# Fitting an antibody to a BolA family protein

The target is a BolA family protein from Halobacteria, or possibly one domain of it. Its binding site combines a helical face, a stretch of sheet and the neighbouring loops.

Target sequence: MDSAEVEAQIESEIPDATATVSLPRTPDENHEDSHFAAVIVSPAFENKSLVEQHELVYDALGDAMTTEIHALEMKTYTPDEYDQTASVE

Starting antibody Fv: VH: QVQLVQSGAEVKKPGSSVKVSCKASGGSFSIYAMHWVRQAPGQGLEWMGEIFPKYGLTDYNQRFKGRVTITADESTSTAYMELSSLRSEDTAVYYCARALNPYYFGILDIWGQGTLVTVSS VL: DIVMTQTPLSLSVTPGQPASISCRSSQSLLNVFGSYSLHWYLQKPGQSPQLLIYEASNRASGVPDRFSGSGSGTDFTLKISRVEAEDVGVYYCMQHLEFVITFGQGTKLEIK

Numbering runs sequentially along each chain, and antibody residues are marked heavy or light. Every structure and outcome here is a computed prediction, untested by experiment. Each round mutates the baseline, meaning the best design so far, and only an improvement is carried forward.

## The light-chain loops and their heavy-chain neighbours

Heavy Asp59 hydrogen-bonds to target His31, the light His96 backbone bonds to target Arg25, and light Phe99 rests against target Arg25, His31 and His35. Can we make heavy Asp59 to Leu, light His96 to Trp and light Phe99 to Asp without losing binding?

No, binding is predicted to drop. No reliable pose emerges, but replacing a well-packed ring with a small, charged group is a plausible cost.

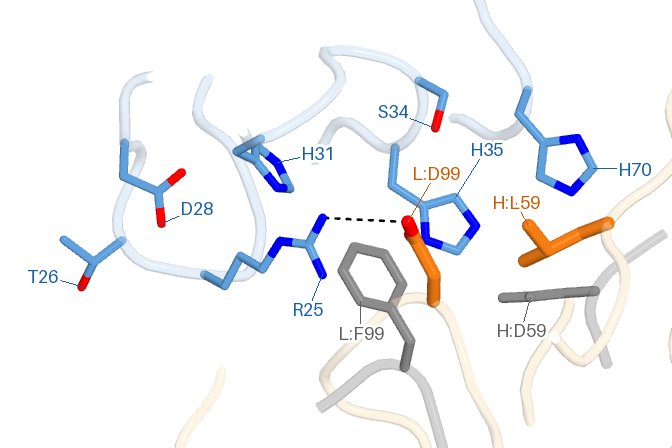
Light Phe99 to Asp and heavy Asp59 to Leu, with old side chains gray, new ones orange and target residues, including Arg25, His31 and His35, blue. In every panel, a dashed line is a polar contact in that particular model; some don't hold up in repeat predictions, and the text doesn't count them.

Heavy Ile31 touches target Val51, while light Phe33 covers target Ala37, Val39, Glu73, Met74 and Lys75 on the sheet. If we introduce heavy Ile31 to Met and light Phe33 to Met, should the binder improve?

No, expect no meaningful change. Heavy Met31 finds no lasting partner, but light Met33 keeps most of the sheet contacts, suggesting that a flexible hydrophobic chain can stand in for the ring.

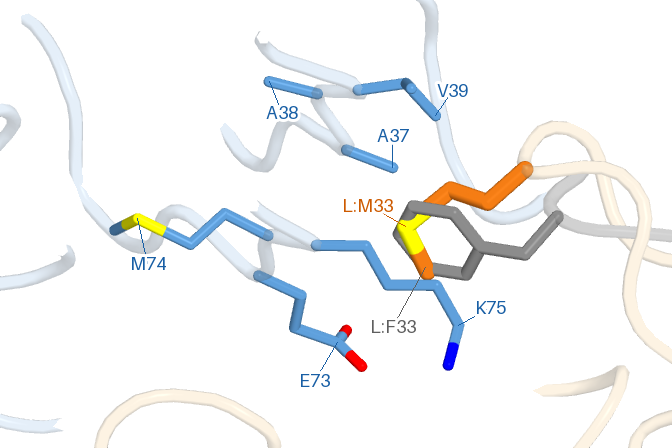
Light Phe33 to Met beside target Ala37, Val39, Met74 and Lys75.

Light Glu55 has no stable contact, the light Leu97 backbone bonds to target Arg25, and light Phe99 leans on that same arginine. Do light Glu55 to Asp, Leu97 to Val and Phe99 to Val affect binding at all?

Yes, they are predicted to weaken it. The pose is uncertain, though valine may be too short to fill the space light Phe99 occupies.

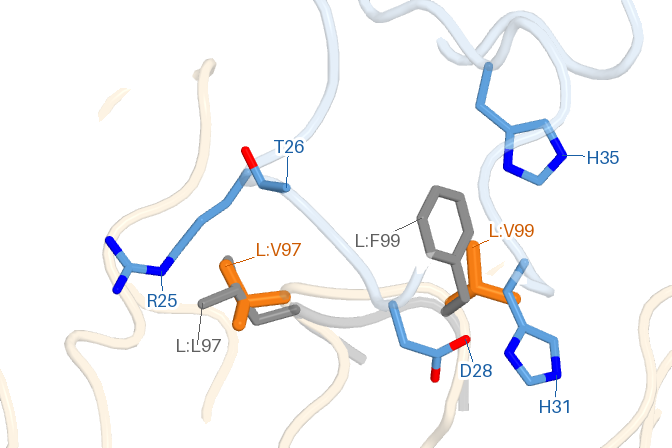
Light Phe99 to Val and Leu97 to Val near target Arg25, His31 and His35.

Light Phe33 lies on the target's sheet, and the backbones of light Leu97 and Glu98 bond to target Arg25. Is the combination of light Phe33 to Arg, Leu97 to Pro and Glu98 to Val neutral?

No, it is predicted to be highly detrimental, leaving no dependable pose. Arginine may bring unwelcome charge onto target Ala37 and Val39, and proline may distort the light-chain loop.

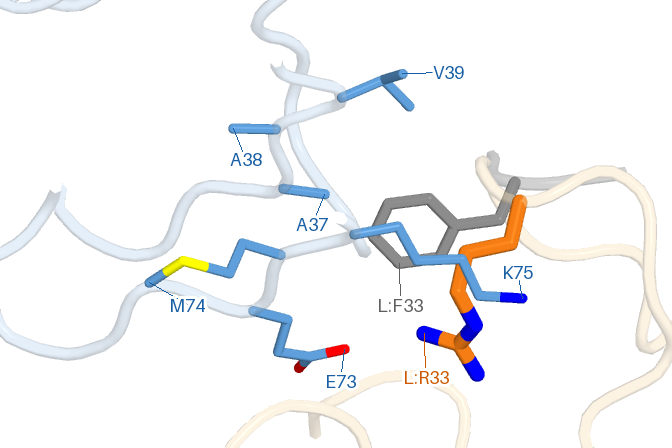
Light Phe33 to Arg, overlaid on the baseline pose, beside target Ala37, Val39 and Lys75.

Heavy Lys54 grazes target Glu55, light Val32 touches target Pro24, and the light Leu97 backbone bonds to target Arg25. Would the variant with heavy Lys54 to Leu, light Val32 to Asn and light Leu97 to Tyr bind the target better or worse than the baseline?

Far worse, by prediction. Removing a positive charge near target Glu55 or crowding the light-chain loop could contribute, but there is no trustworthy pose to settle it.

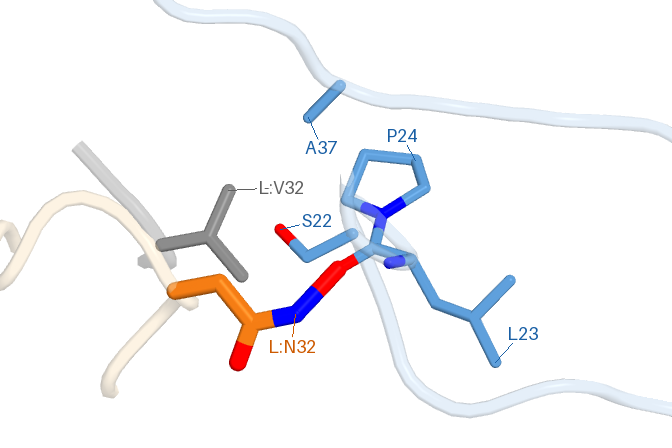
Light Val32 to Asn near target Ser22, Leu23 and Pro24.

Light Leu97 and Phe99 both meet target Arg25, through backbone and ring respectively. Can we make light Leu97 to Trp and Phe99 to Asn without sacrificing binding?

No, expect it to fall. The pose is unresolved, but this is another decline that accompanies loss of the light Phe99 ring.

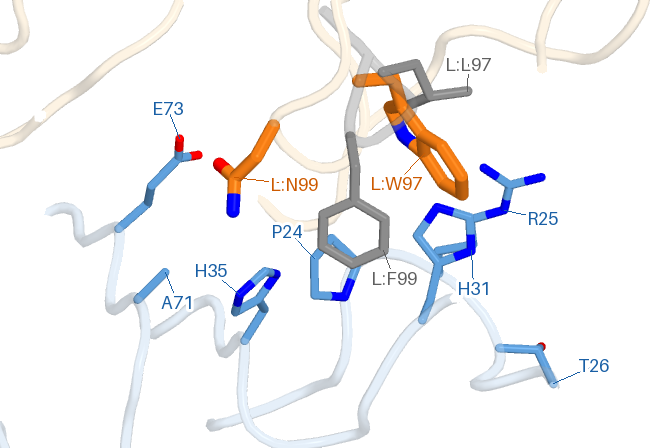
Light Phe99 to Asn and Leu97 to Trp near target Pro24, Arg25 and His35.

Heavy Leu57 touches target His70, light Phe33 covers the sheet, and light Phe99 meets target Arg25, His31 and His35. Should heavy Leu57 to Phe, light Phe33 to Ile and light Phe99 to Thr improve the binder?

No, expect a steep decline. No convincing pose remains. Short, branched side chains probably cannot replace both light-chain rings, although the heavy-chain mutation may share the blame.

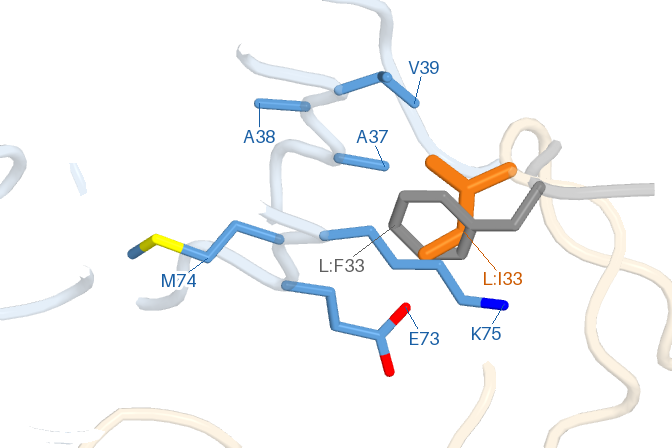
Light Phe33 to Ile beside target Ala37, Val39 and Glu73.

## The heavy-chain loops and the rim of the site

Heavy Ile31 touches target Val51, heavy Phe105 touches target Ala71, and the light Glu98 backbone bonds to target Arg25. Do heavy Ile31 to His, heavy Phe105 to Tyr and light Glu98 to Asp do anything to binding?

Not really, the prediction is neutral. Heavy His31 adds a hydrogen bond to target Glu55, and heavy Tyr105 bonds to target Tyr58 and Glu73. However, heavy Tyr103 lets go of target Glu55 and light Asp98 only skims target Arg25, so gains and losses may cancel.

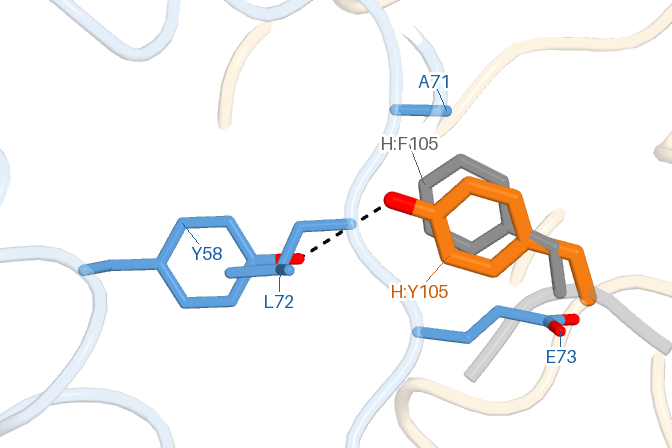
Heavy Phe105 to Tyr near target Tyr58, Ala71 and Glu73.

Heavy Leu57 rests on target His70, heavy Asn101 has no regular partner, and the light Leu97 backbone bonds to target Arg25. Are heavy Leu57 to Asn, heavy Asn101 to Thr and light Leu97 to Lys neutral together?

Yes, as modelled. Heavy Asn57 bonds to the target His70 backbone, while heavy Thr101 stays free. That gain is perhaps offset as light Lys97 loses the arginine bond and heavy Phe52 leaves target Tyr58.

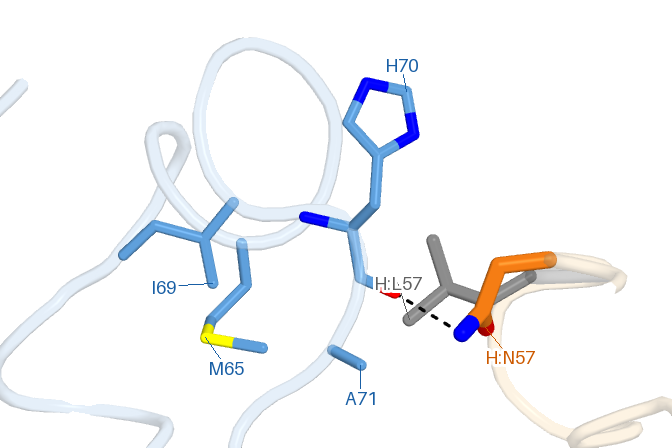
Heavy Leu57 to Asn beside target Met65, Ile69 and His70.

Heavy Leu57, heavy Asp59 and light Leu97 contact target His70, His31 and Arg25 respectively. Would a variant carrying heavy Leu57 to Lys, heavy Asp59 to Gly and light Leu97 to Val bind the target more or less tightly than the baseline?

Neither, it is computed to be about the same. Heavy Lys57 still lies against target His70, heavy Gly59 makes no lasting contact, and light Val97 only brushes the target. The aspartate's bond therefore looks dispensable, and light Val97 tolerable.

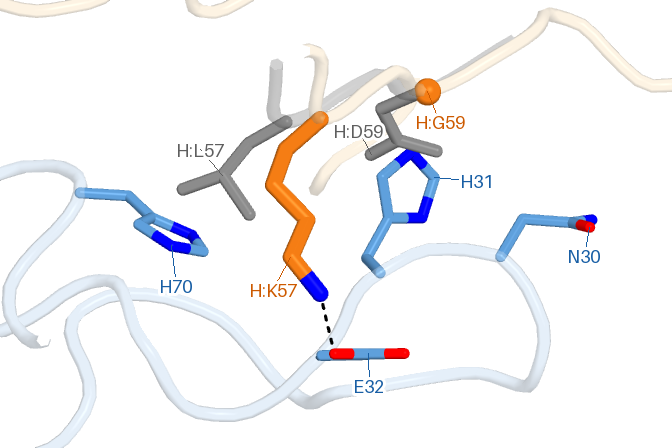
Heavy Leu57 to Lys and Asp59 to Gly near target His31 and His70, with the baseline overlaid on the new pose.

Heavy Leu57 and Asp59 meet target His70 and His31, and the light His96 backbone bonds to target Arg25. Can we make heavy Leu57 to Arg, heavy Asp59 to Pro and light His96 to Val at no cost to binding?

No, a drop is predicted. Without a reliable pose the cause is unclear, though proline may strain a backbone that accepts glycine.

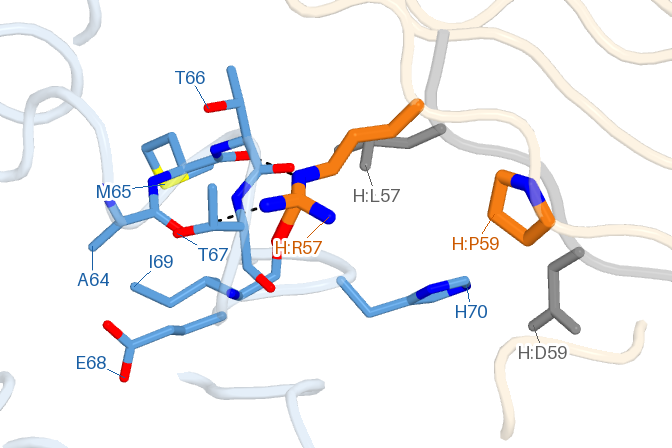
Heavy Leu57 to Arg and Asp59 to Pro near target Met65, Glu68 and His70.

Heavy Tyr55 covers target Tyr58, Met65 and Thr66, and heavy Asn101 is unengaged. Heavy Tyr103 lies along target His54 and Tyr58 and bonds to target Glu55. Should heavy Tyr55 to Ile, Asn101 to Tyr and Tyr103 to Met bring an improvement?

No, expect little difference. Heavy Tyr101 reaches target Leu50 and His54, and heavy Met103 meets target Tyr58, Leu72 and Met74. Heavy Ile55 keeps only target Thr66, so the packing seems merely redistributed.

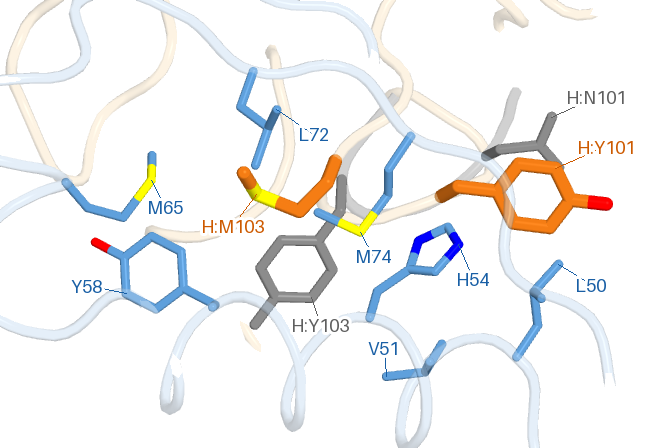
Heavy Tyr103 to Met and Asn101 to Tyr among target Leu50, His54, Tyr58 and Met74.

Heavy Tyr103 lies on the target's helical face, while heavy Tyr104 grazes target Glu73 and Met74. Do heavy Tyr103 to Leu and Tyr104 to Trp change binding at all?

Not appreciably, by prediction. Heavy Leu103 settles against target Leu50, His54 and Lys75, and heavy Trp104 holds no contact. Neither tyrosine appears essential.

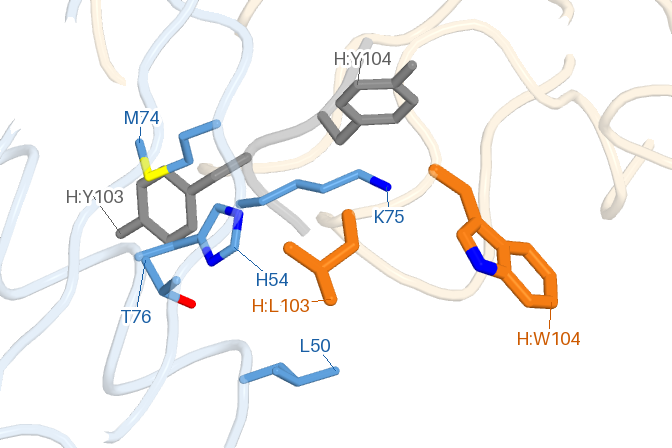
Heavy Tyr103 to Leu and Tyr104 to Trp near target Leu50, His54 and Lys75, with the baseline overlaid on the new pose.

Light Val32 touches target Pro24, and the backbones of light His96 and Glu98 bond to target Arg25. Is a round of light Val32 to Asn, His96 to Gln and Glu98 to Gly neutral?

Yes, it is predicted to be. Both arginine bonds fade, but light Asn32 bonds to the target Leu23 backbone, light Leu97 bonds to the target Thr26 backbone, and light Glu55 pairs with target Lys75, which may compensate. Light Asn32 thus seems an unlikely sole cause of the earlier decline that included it.

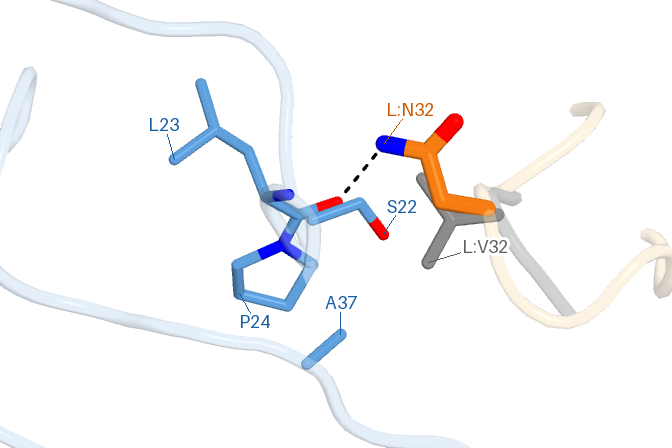
Light Val32 to Asn beside target Ser22, Leu23 and Pro24.

Heavy Lys54 sits at the edge of target Glu55, light Glu55 has no firm partner, and the light Leu97 backbone bonds to target Arg25. With heavy Lys54 to Phe, light Glu55 to Arg and light Leu97 to Val, would the antibody bind the target better or worse than the baseline?

Worse, in the prediction, with no settled pose. Since light Val97 is tolerated elsewhere, the charge changes are the likelier causes: one removes a positive charge near target Glu55, and the other may repel target Lys75.

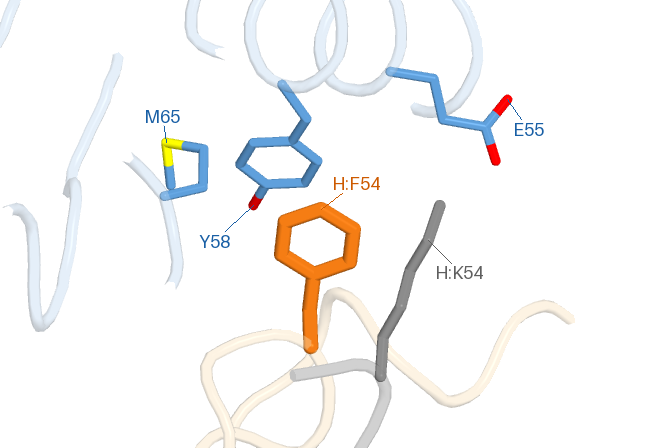
Heavy Lys54 to Phe near target Glu55, Tyr58 and Met65.

## Between the target's helix and strand

Heavy Tyr103 contacts target His54, Glu55 and Tyr58, heavy Tyr104 skims target Glu73 and Met74, and heavy Phe105 touches target Ala71. Can we make heavy Tyr103 to Asp, Tyr104 to Leu and Phe105 to Arg without losing binding?

Yes, binding is predicted to improve greatly, and this becomes the baseline. Heavy Asp103 sits against target Leu50, heavy Leu104 brushes target Lys75, and heavy Arg105 hydrogen-bonds to the target Leu72 backbone. Heavy Ile31 and Lys54 also reach target Tyr58, and heavy Pro102 meets target His54. Shedding bulky rings may let the loop seat more closely while arginine anchors it, but no single mutation can take the credit.

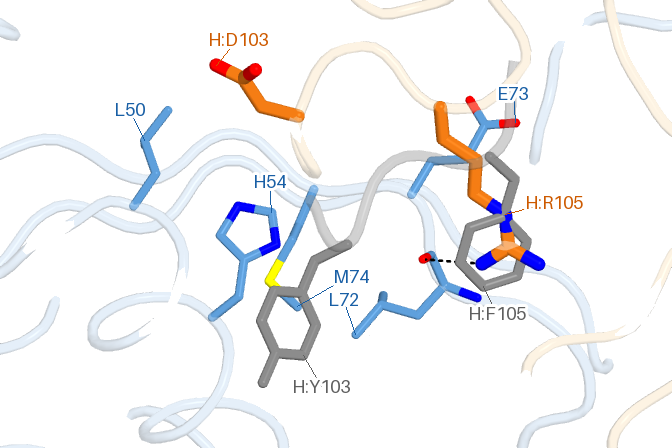
Heavy Tyr103 to Asp and Phe105 to Arg near target Leu50, His54 and Leu72, with the earlier binder overlaid on the new pose.

In this baseline, heavy Leu57 still rests on target His70 and heavy Asn101 remains free. If we introduce heavy Leu57 to Gln and Asn101 to Ser, should the binder improve?

Yes, improvement is expected, and both mutations are kept. Heavy Gln57 preserves the packing and hydrogen-bonds to the backbone of target Met65, Ile69 and His70, while heavy Ser101 just grazes target Leu50. Glutamine may reach backbone groups that the shorter asparagine misses, although its effect is not isolated.

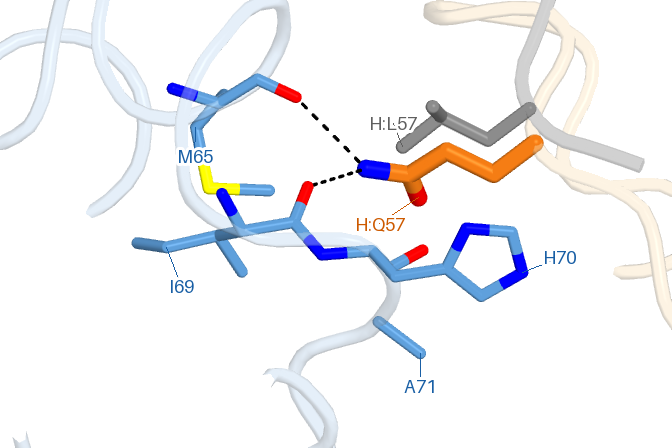
Heavy Leu57 to Gln beside target Met65, Ile69 and His70.

Heavy Leu104 brushes target Lys75, and the backbones of light His96 and Leu97 bond to target Arg25. Do heavy Leu104 to Tyr, light His96 to Tyr and light Leu97 to Val do anything to binding?

Yes, they are predicted to strengthen it, and all are kept. Heavy Tyr104 only skims target Lys75, light Tyr96 only skims target Glu73, and light Val97 has no stable contact, so their own contacts do not explain the gain. The loops may instead settle differently. Heavy Asp103 trades a salt bridge with target Lys75 for hydrogen bonds to target His54 and Lys75, and light Phe99 shifts from target His31 to Pro24.

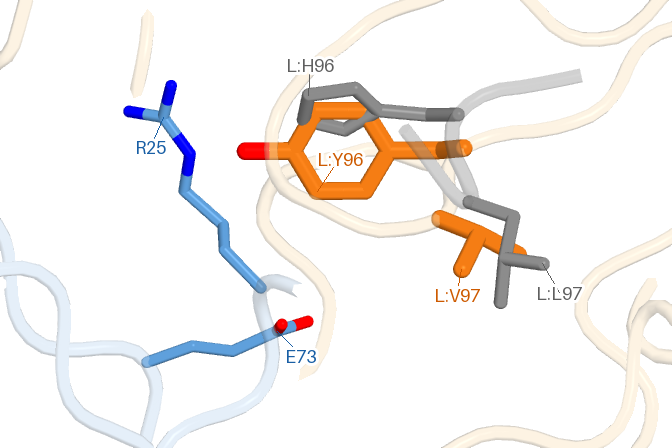
Light His96 to Tyr and Leu97 to Val near target Arg25 and Glu73.

## The whole interface

The best design, predicted to bind far better than the start, carries heavy Gln57, Ser101, Asp103 and Arg105 with light Tyr96 and Val97. Heavy position 104 is back to its original tyrosine.

Final sequence: VH: QVQLVQSGAEVKKPGSSVKVSCKASGGSFSIYAMHWVRQAPGQGLEWMGEIFPKYGQTDYNQRFKGRVTITADESTSTAYMELSSLRSEDTAVYYCARALSPDYRGILDIWGQGTLVTVSS VL: DIVMTQTPLSLSVTPGQPASISCRSSQSLLNVFGSYSLHWYLQKPGQSPQLLIYEASNRASGVPDRFSGSGSGTDFTLKISRVEAEDVGVYYCMQYVEFVITFGQGTKLEIK

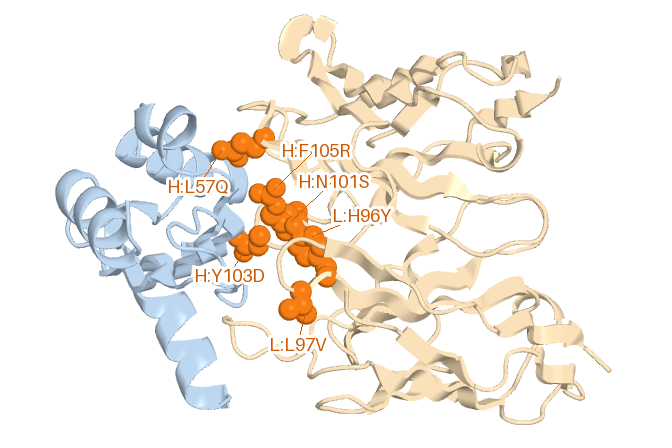
The final complex, with the target pale blue, the binder pale orange and side chains that differ from the start as orange spheres.

On the light chain, the predictions favor broad hydrophobic contacts. Light Phe33 covers the sheet around target Ala37 and Val39, where methionine also seems acceptable, and light Phe99 fits among target Pro24, Arg25 and His35. Charged or short, branched replacements are best avoided at both positions, although each appears only alongside other mutations.

On the heavy chain, they favor polar groups that reach the target's backbone: heavy Gln57 at the loop around target His70, and heavy Arg105 at target Leu72, together with a compact heavy Asp103 beside target His54. Heavy Ile31, Phe52, Tyr55 and Pro102 supply packing against the helical face. Heavy Lys54 ends up in a salt bridge with target Glu55, and both rounds that make it hydrophobic fare worse, as do both that introduce a proline. A new hydrogen bond is not enough by itself, and the predictions favor adding one where the surrounding packing is preserved.